Researcher: The target is a DUF4325 domain-containing protein from Pseudomonadota.

Target sequence: MVVKVMDHVRTASSYEDGDVIFRLILPPVMEGQRVEVDFTGITSVPSAFVNAAFVRLLEQVSLERAREVLTFVQSTRQINELIRSRFEFVEQEKKRLAGV

Starting binder: QTIDEDASELFRLLKQVAKKSKGKDSSAFKRFYKKVKKLIRMLIRSGALDKSGDYKEFKEFLKKIAKEAMENGNPDEALKKLKKAVFRLLIRQ

All structures and outcomes here are inferred from computer predictions, not measured.

The first design makes the binder swaps M42W and F87K. M42 touches the target's R96 and L97, and F87 lies against its E59, V90, K94 and L97. Tell me if the pair compromises predicted binding.

Modeller: Yes, severely, and no reliable complex emerges. Tryptophan may be too bulky, or lysine may sit badly near the target's greasy V90 and L97 and positive K94.

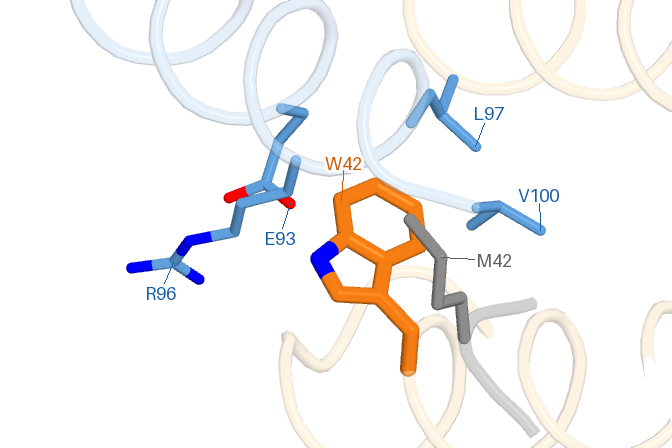
Binder swap M42W near target E93, R96, L97 and V100, with the old side chain gray, the new one orange and target residues blue. Each close-up shows one of several predicted models, with close polar atoms joined by dashes; some don't hold up in repeat predictions, and the text doesn't count them.

Researcher: What is the expected binding outcome of F87L alone, at that same phenylalanine?

Modeller: Probably improved binding, so this becomes the template for further swaps. Leucine keeps the target's K94 and L97 but gives up E59 and V90. A smaller hydrophobic side chain may fit more comfortably, though the contacts alone don't explain the gain.

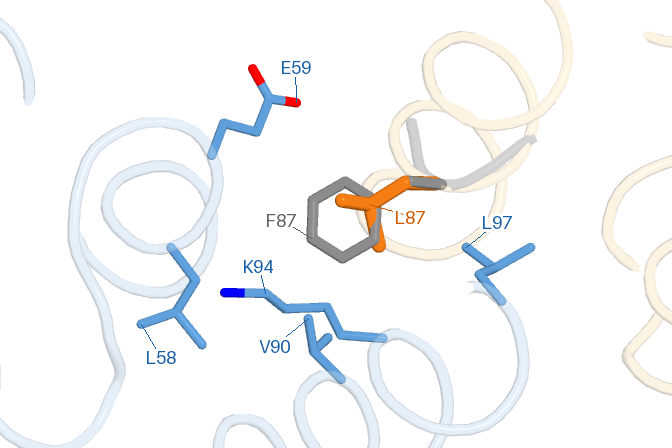
F87L among target E59, V90, K94 and L97.

Researcher: Binder K35 touches the target's V100 and hydrogen-bonds to its backbone, while M42 meets R96 and L97. Rate K35L with M42V as positive, negative or null for predicted affinity.

Modeller: Strongly negative, most likely, with no dependable placement. Leucine's side chain cannot make that hydrogen bond, and valine has less reach than methionine. Either could matter.

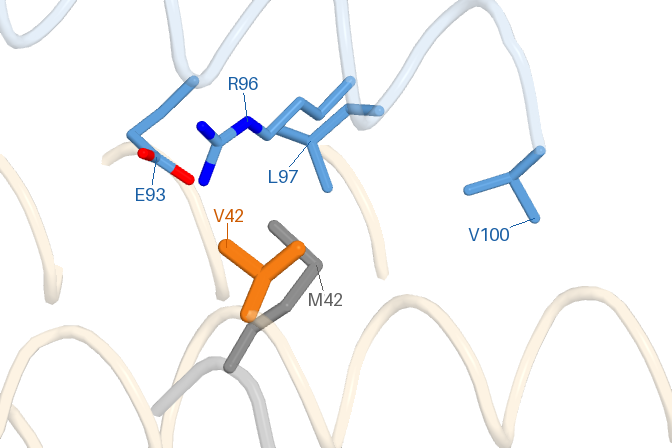
M42V beside target E93, R96, L97 and V100.

Researcher: Binder R88 forms a salt bridge with target E59, and M42 still rests against R96 and L97. Is binding predicted to be better with M42Q and R88K?

Modeller: Yes, better, and both enter the template. Q42 touches L97 and hydrogen-bonds to the side chain and backbone of target E93, while K88 keeps the salt bridge. Binder I91 gains a backbone hydrogen bond to target R86, and binder Q93 loses one to N51. Glutamine's amide plausibly suits the acidic E93, but the credit can't be divided.

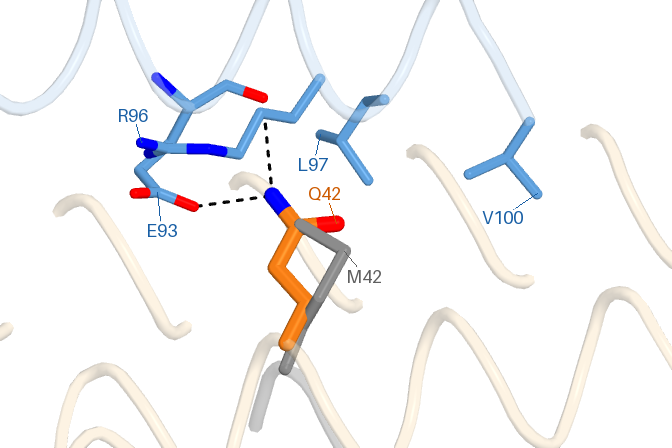
M42Q near target E93, R96, L97 and V100.

Researcher: Could K35R with L87H give a tighter modelled hold? K35 touches target V100, and L87 touches K94 and L97.

Modeller: No, a far looser one, without a trustworthy arrangement. Arginine preserves the charge, so I suspect the polar histidine replacing a greasy contact, though neither swap is isolated.

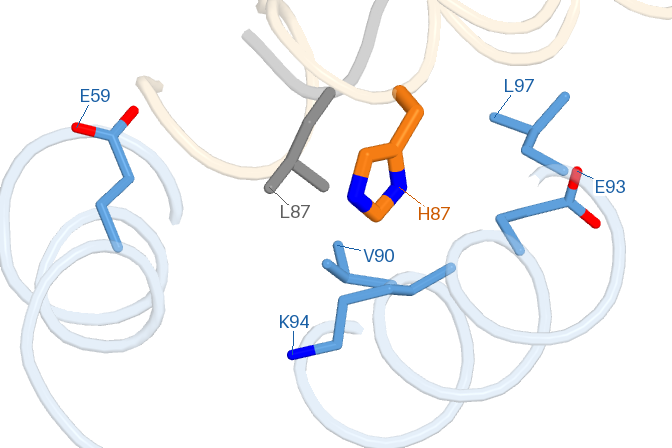
L87H among target E59, V90, E93, K94 and L97.

Researcher: Binder I91 nestles against target V55, R56, E59 and V90, with backbone hydrogen bonds to N51 and R86. L87 meets K94 and L97. Do L87Q and I91Q weaken or strengthen predicted binding?

Modeller: They weaken it greatly, leaving the binder's position uncertain. Polar amides are probably poor partners for the target's valines and leucine. We keep the template.

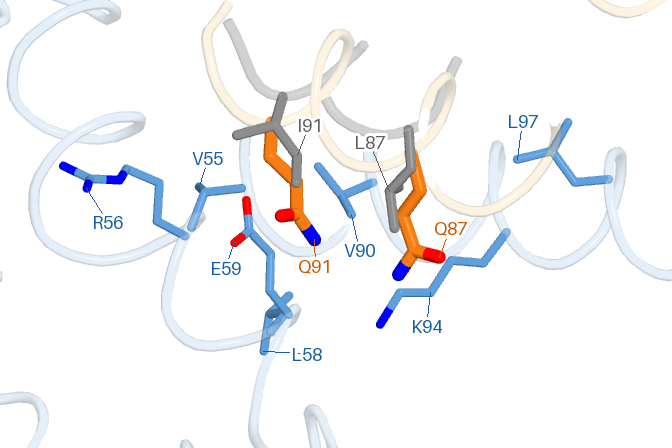
I91Q and L87Q facing target V55, R56, E59, V90, K94 and L97.

Researcher: Tell me if K35V with K83F compromises modelled binding. Both lysines touch target V100, and K83 hydrogen-bonds to the backbones of L97 and V100.

Modeller: Yes, badly, and no convincing complex forms. V100 ends the target chain, where exposed oxygens should welcome lysine. Neither replacement side chain can donate a hydrogen bond.

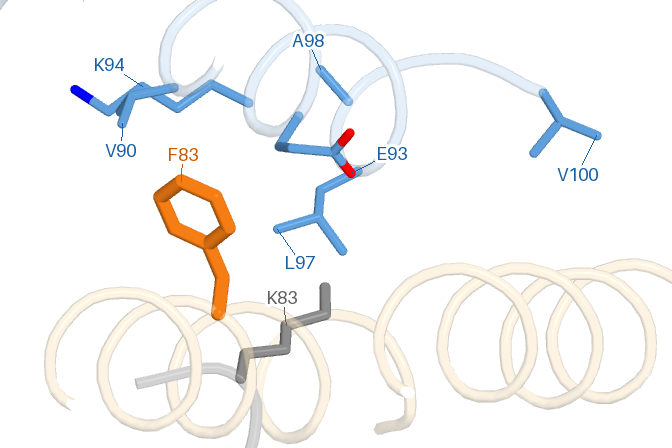
K83F near target K94, L97, A98 and V100.

Researcher: What is the expected outcome of I91V, where isoleucine meets target V55, R56, E59 and V90?

Modeller: Probably unchanged binding, so the template keeps isoleucine. Valine retains V55, R56 and the backbone bond to R86, but loses E59, V90 and the bond to N51. Binder L87 picks up E59. A similarly branched hydrophobic side chain seems sufficient.

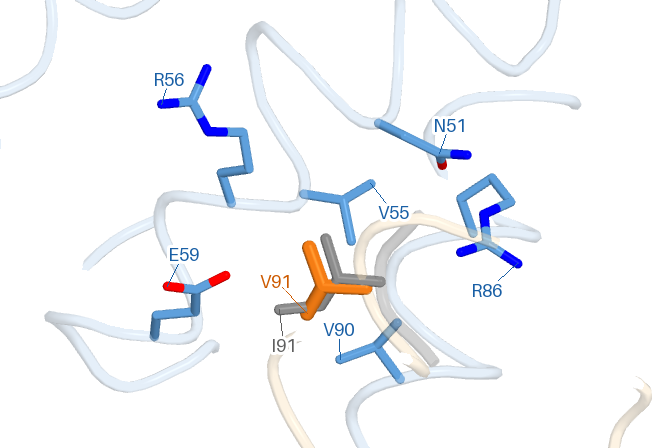
I91V among target N51, V55, R56, E59, R86 and V90.

Researcher: Binder L39, in the second helix, leans on target V100. How does L39S rate for predicted affinity?

Modeller: Very negative, most likely, with no settled binding position. This lone swap shows that the leucine matters to the prediction. Small, polar serine probably leaves V100 uncovered, and might also loosen the binder's own core.

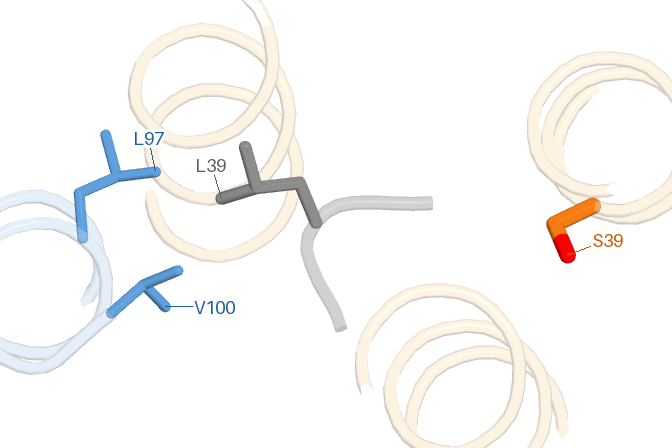
L39S laid onto the earlier design's pose, near target L97 and V100.

Researcher: Binder S46 touches target F89, and I91 sits against V55, R56, E59 and V90. Is the binder expected to do better with S46H and I91L?

Modeller: No, much worse, and the docking is unreliable. Histidine could crowd F89, or leucine's different branching could misfit where isoleucine and valine both serve.

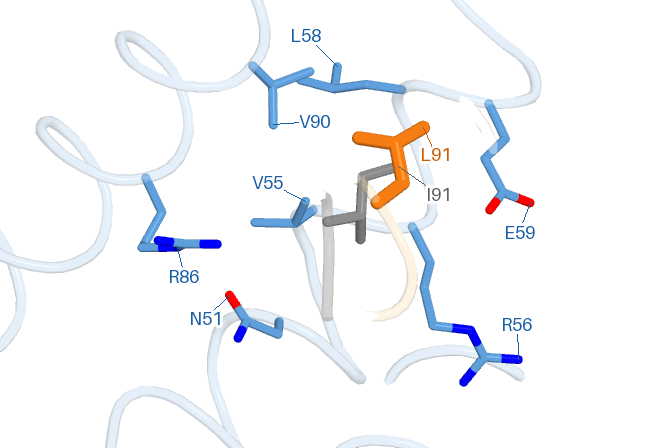
I91L among target V55, R56, E59, R86 and V90.

Researcher: Could L39W with I91K tighten the predicted hold? L39 covers target V100, and I91 occupies the patch around V55 and V90.

Modeller: No, it loosens sharply, with no credible complex. Tryptophan may overfill its space, while lysine would bring charge among the valines and near positive R56.

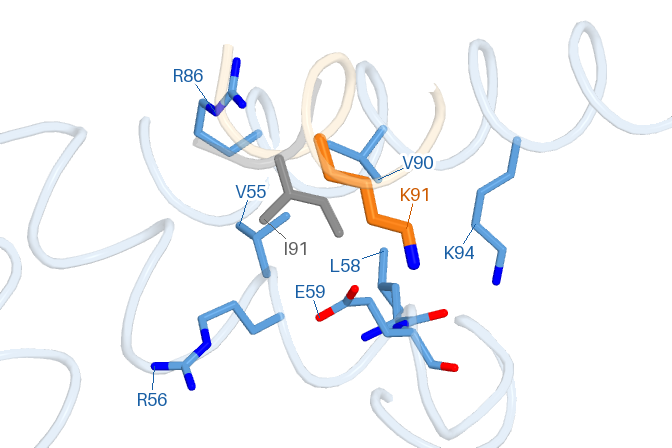
I91K laid onto the earlier design's pose, near target V55, R56, E59 and V90.

Researcher: Binder Q42 hydrogen-bonds to target E93 and touches L97. L90 lies against E93, with a backbone bond to R86. Do Q42D and L90Q weaken or strengthen modelled binding?

Modeller: They weaken it, so neither is kept. D42 forms a salt bridge with target R96, and Q90 touches and hydrogen-bonds to E93. However, binder K88 loses its bridge to E59, and I91 its bond to R86. Binder K38 also approaches the like-charged R96 as R45 leaves it. The new polar contacts apparently don't repay those losses.

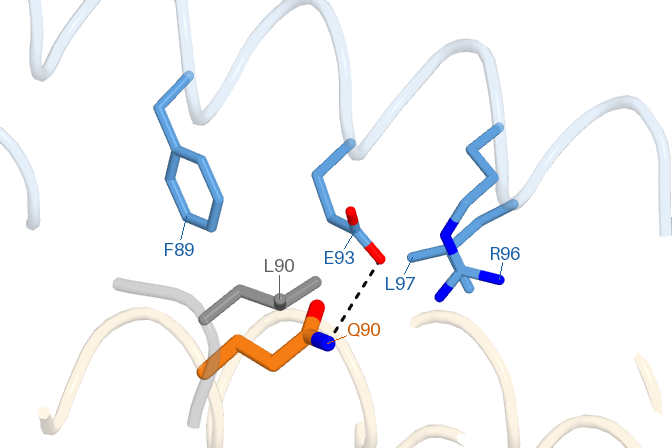
L90Q near target F89, E93, R96 and L97.

Researcher: Tell me if K35F with L90N compromises predicted binding. K35 touches target V100, and L90 touches E93.

Modeller: Yes, heavily, and the binder finds no clear seat. Losing the charge near the target's chain end could be responsible, as could losing leucine's hydrophobic surface.

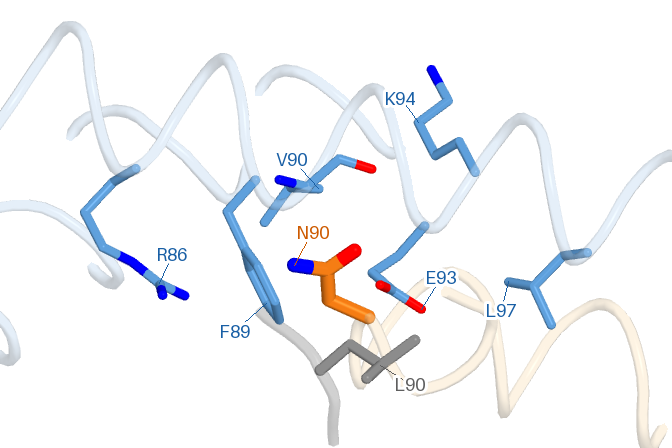
L90N laid onto the earlier design's pose, near target R86, F89, V90 and E93.

Researcher: What is the expected outcome of L90Q with I91N? These neighbours in the binder's fourth helix cover target E93 and the patch around V55 and V90.

Modeller: Probably greatly diminished binding, without a dependable structure. The earlier design with L90Q still docked, which casts suspicion on the short, polar asparagine, although that design also carried Q42D.

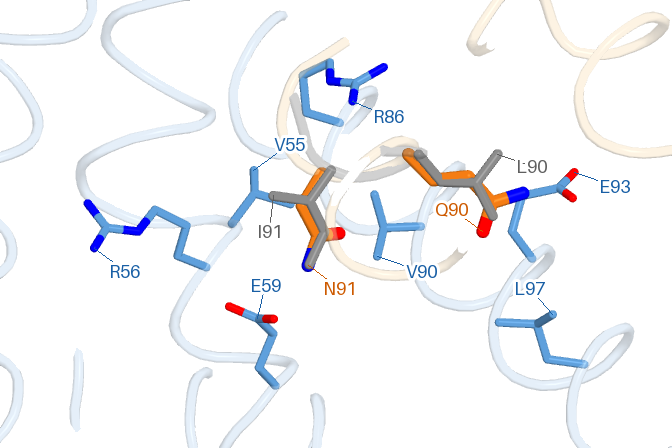
I91N and L90Q laid onto the earlier design's pose, near target V55, R56, V90 and E93.

Researcher: Rate Q42I for predicted affinity. The glutamine hydrogen-bonds to target E93 and touches L97.

Modeller: Null, most likely, and glutamine stays. Isoleucine gives up those contacts and rests against R96 instead. The hydrogen bonds therefore look dispensable, perhaps because nonpolar contact with the arginine's stem compensates.

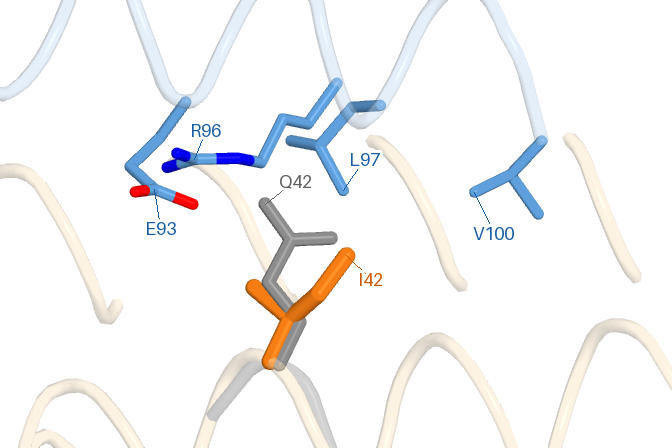
Q42I beside target E93, R96, L97 and V100.

Researcher: Binder K38 has no consistent target contact in the template, and S46 touches F89. Is predicted binding better with K38Q and S46V?

Modeller: Yes, better, and both are kept. Q38 reaches target V100, and V46 touches both F89 and E93. Binder L87 gains E59, although L87 and Q42 leave L97, and K83's side chain no longer lies against V100. Valine may suit the aromatic ring, and removing a positive charge may help near R96. Their separate effects are unknown.

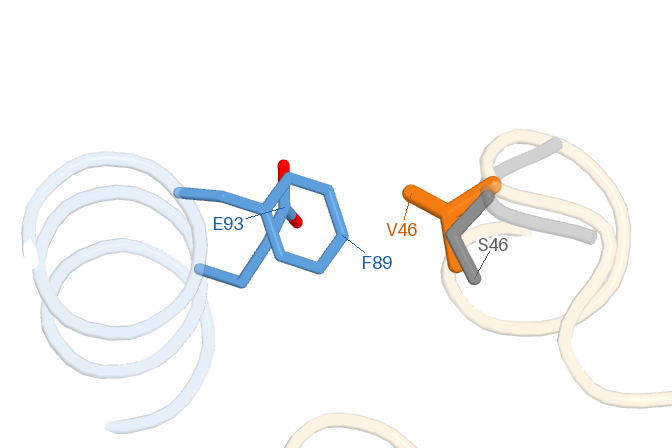
S46V against target F89 and E93.

Researcher: Which design is best overall?

Modeller: That one, carrying K38Q, M42Q, S46V, F87L and R88K. It is predicted to bind far better than the start, with a confidently modelled interface.

Final binder: QTIDEDASELFRLLKQVAKKSKGKDSSAFKRFYKKVKQLIRQLIRVGALDKSGDYKEFKEFLKKIAKEAMENGNPDEALKKLKKAVLKLLIRQ

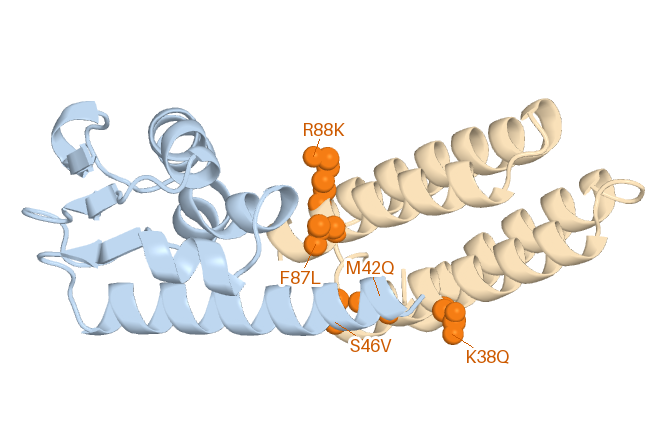
The whole final complex, with the target pale blue, the binder pale orange and side chains that differ from the start as orange spheres.

Researcher: What does this target want from a binder?

Modeller: The predictions favor modest hydrophobic side chains on the binder's second and fourth helices: leucine at 39 against target V100, leucine at 87 near K94, and isoleucine or valine at 91 against V55 and R56. In the best design, binder V46 covers F89, V86 meets L97 and L90 meets E93.

Polar contacts surround these, with binder K83 bonding to the target's terminal backbone, K88 pairing with E59 and R45 with E93. K35 and Q38 flank V100, and position 42 accepts glutamine or isoleucine.

The predictions argue against polar or charged residues at 87, 90 and 91, shrinking L39 to serine, adding bulky rings, and replacing K35 or K83. Apart from L39S, those warnings rest on paired swaps, so blame at any single position remains uncertain.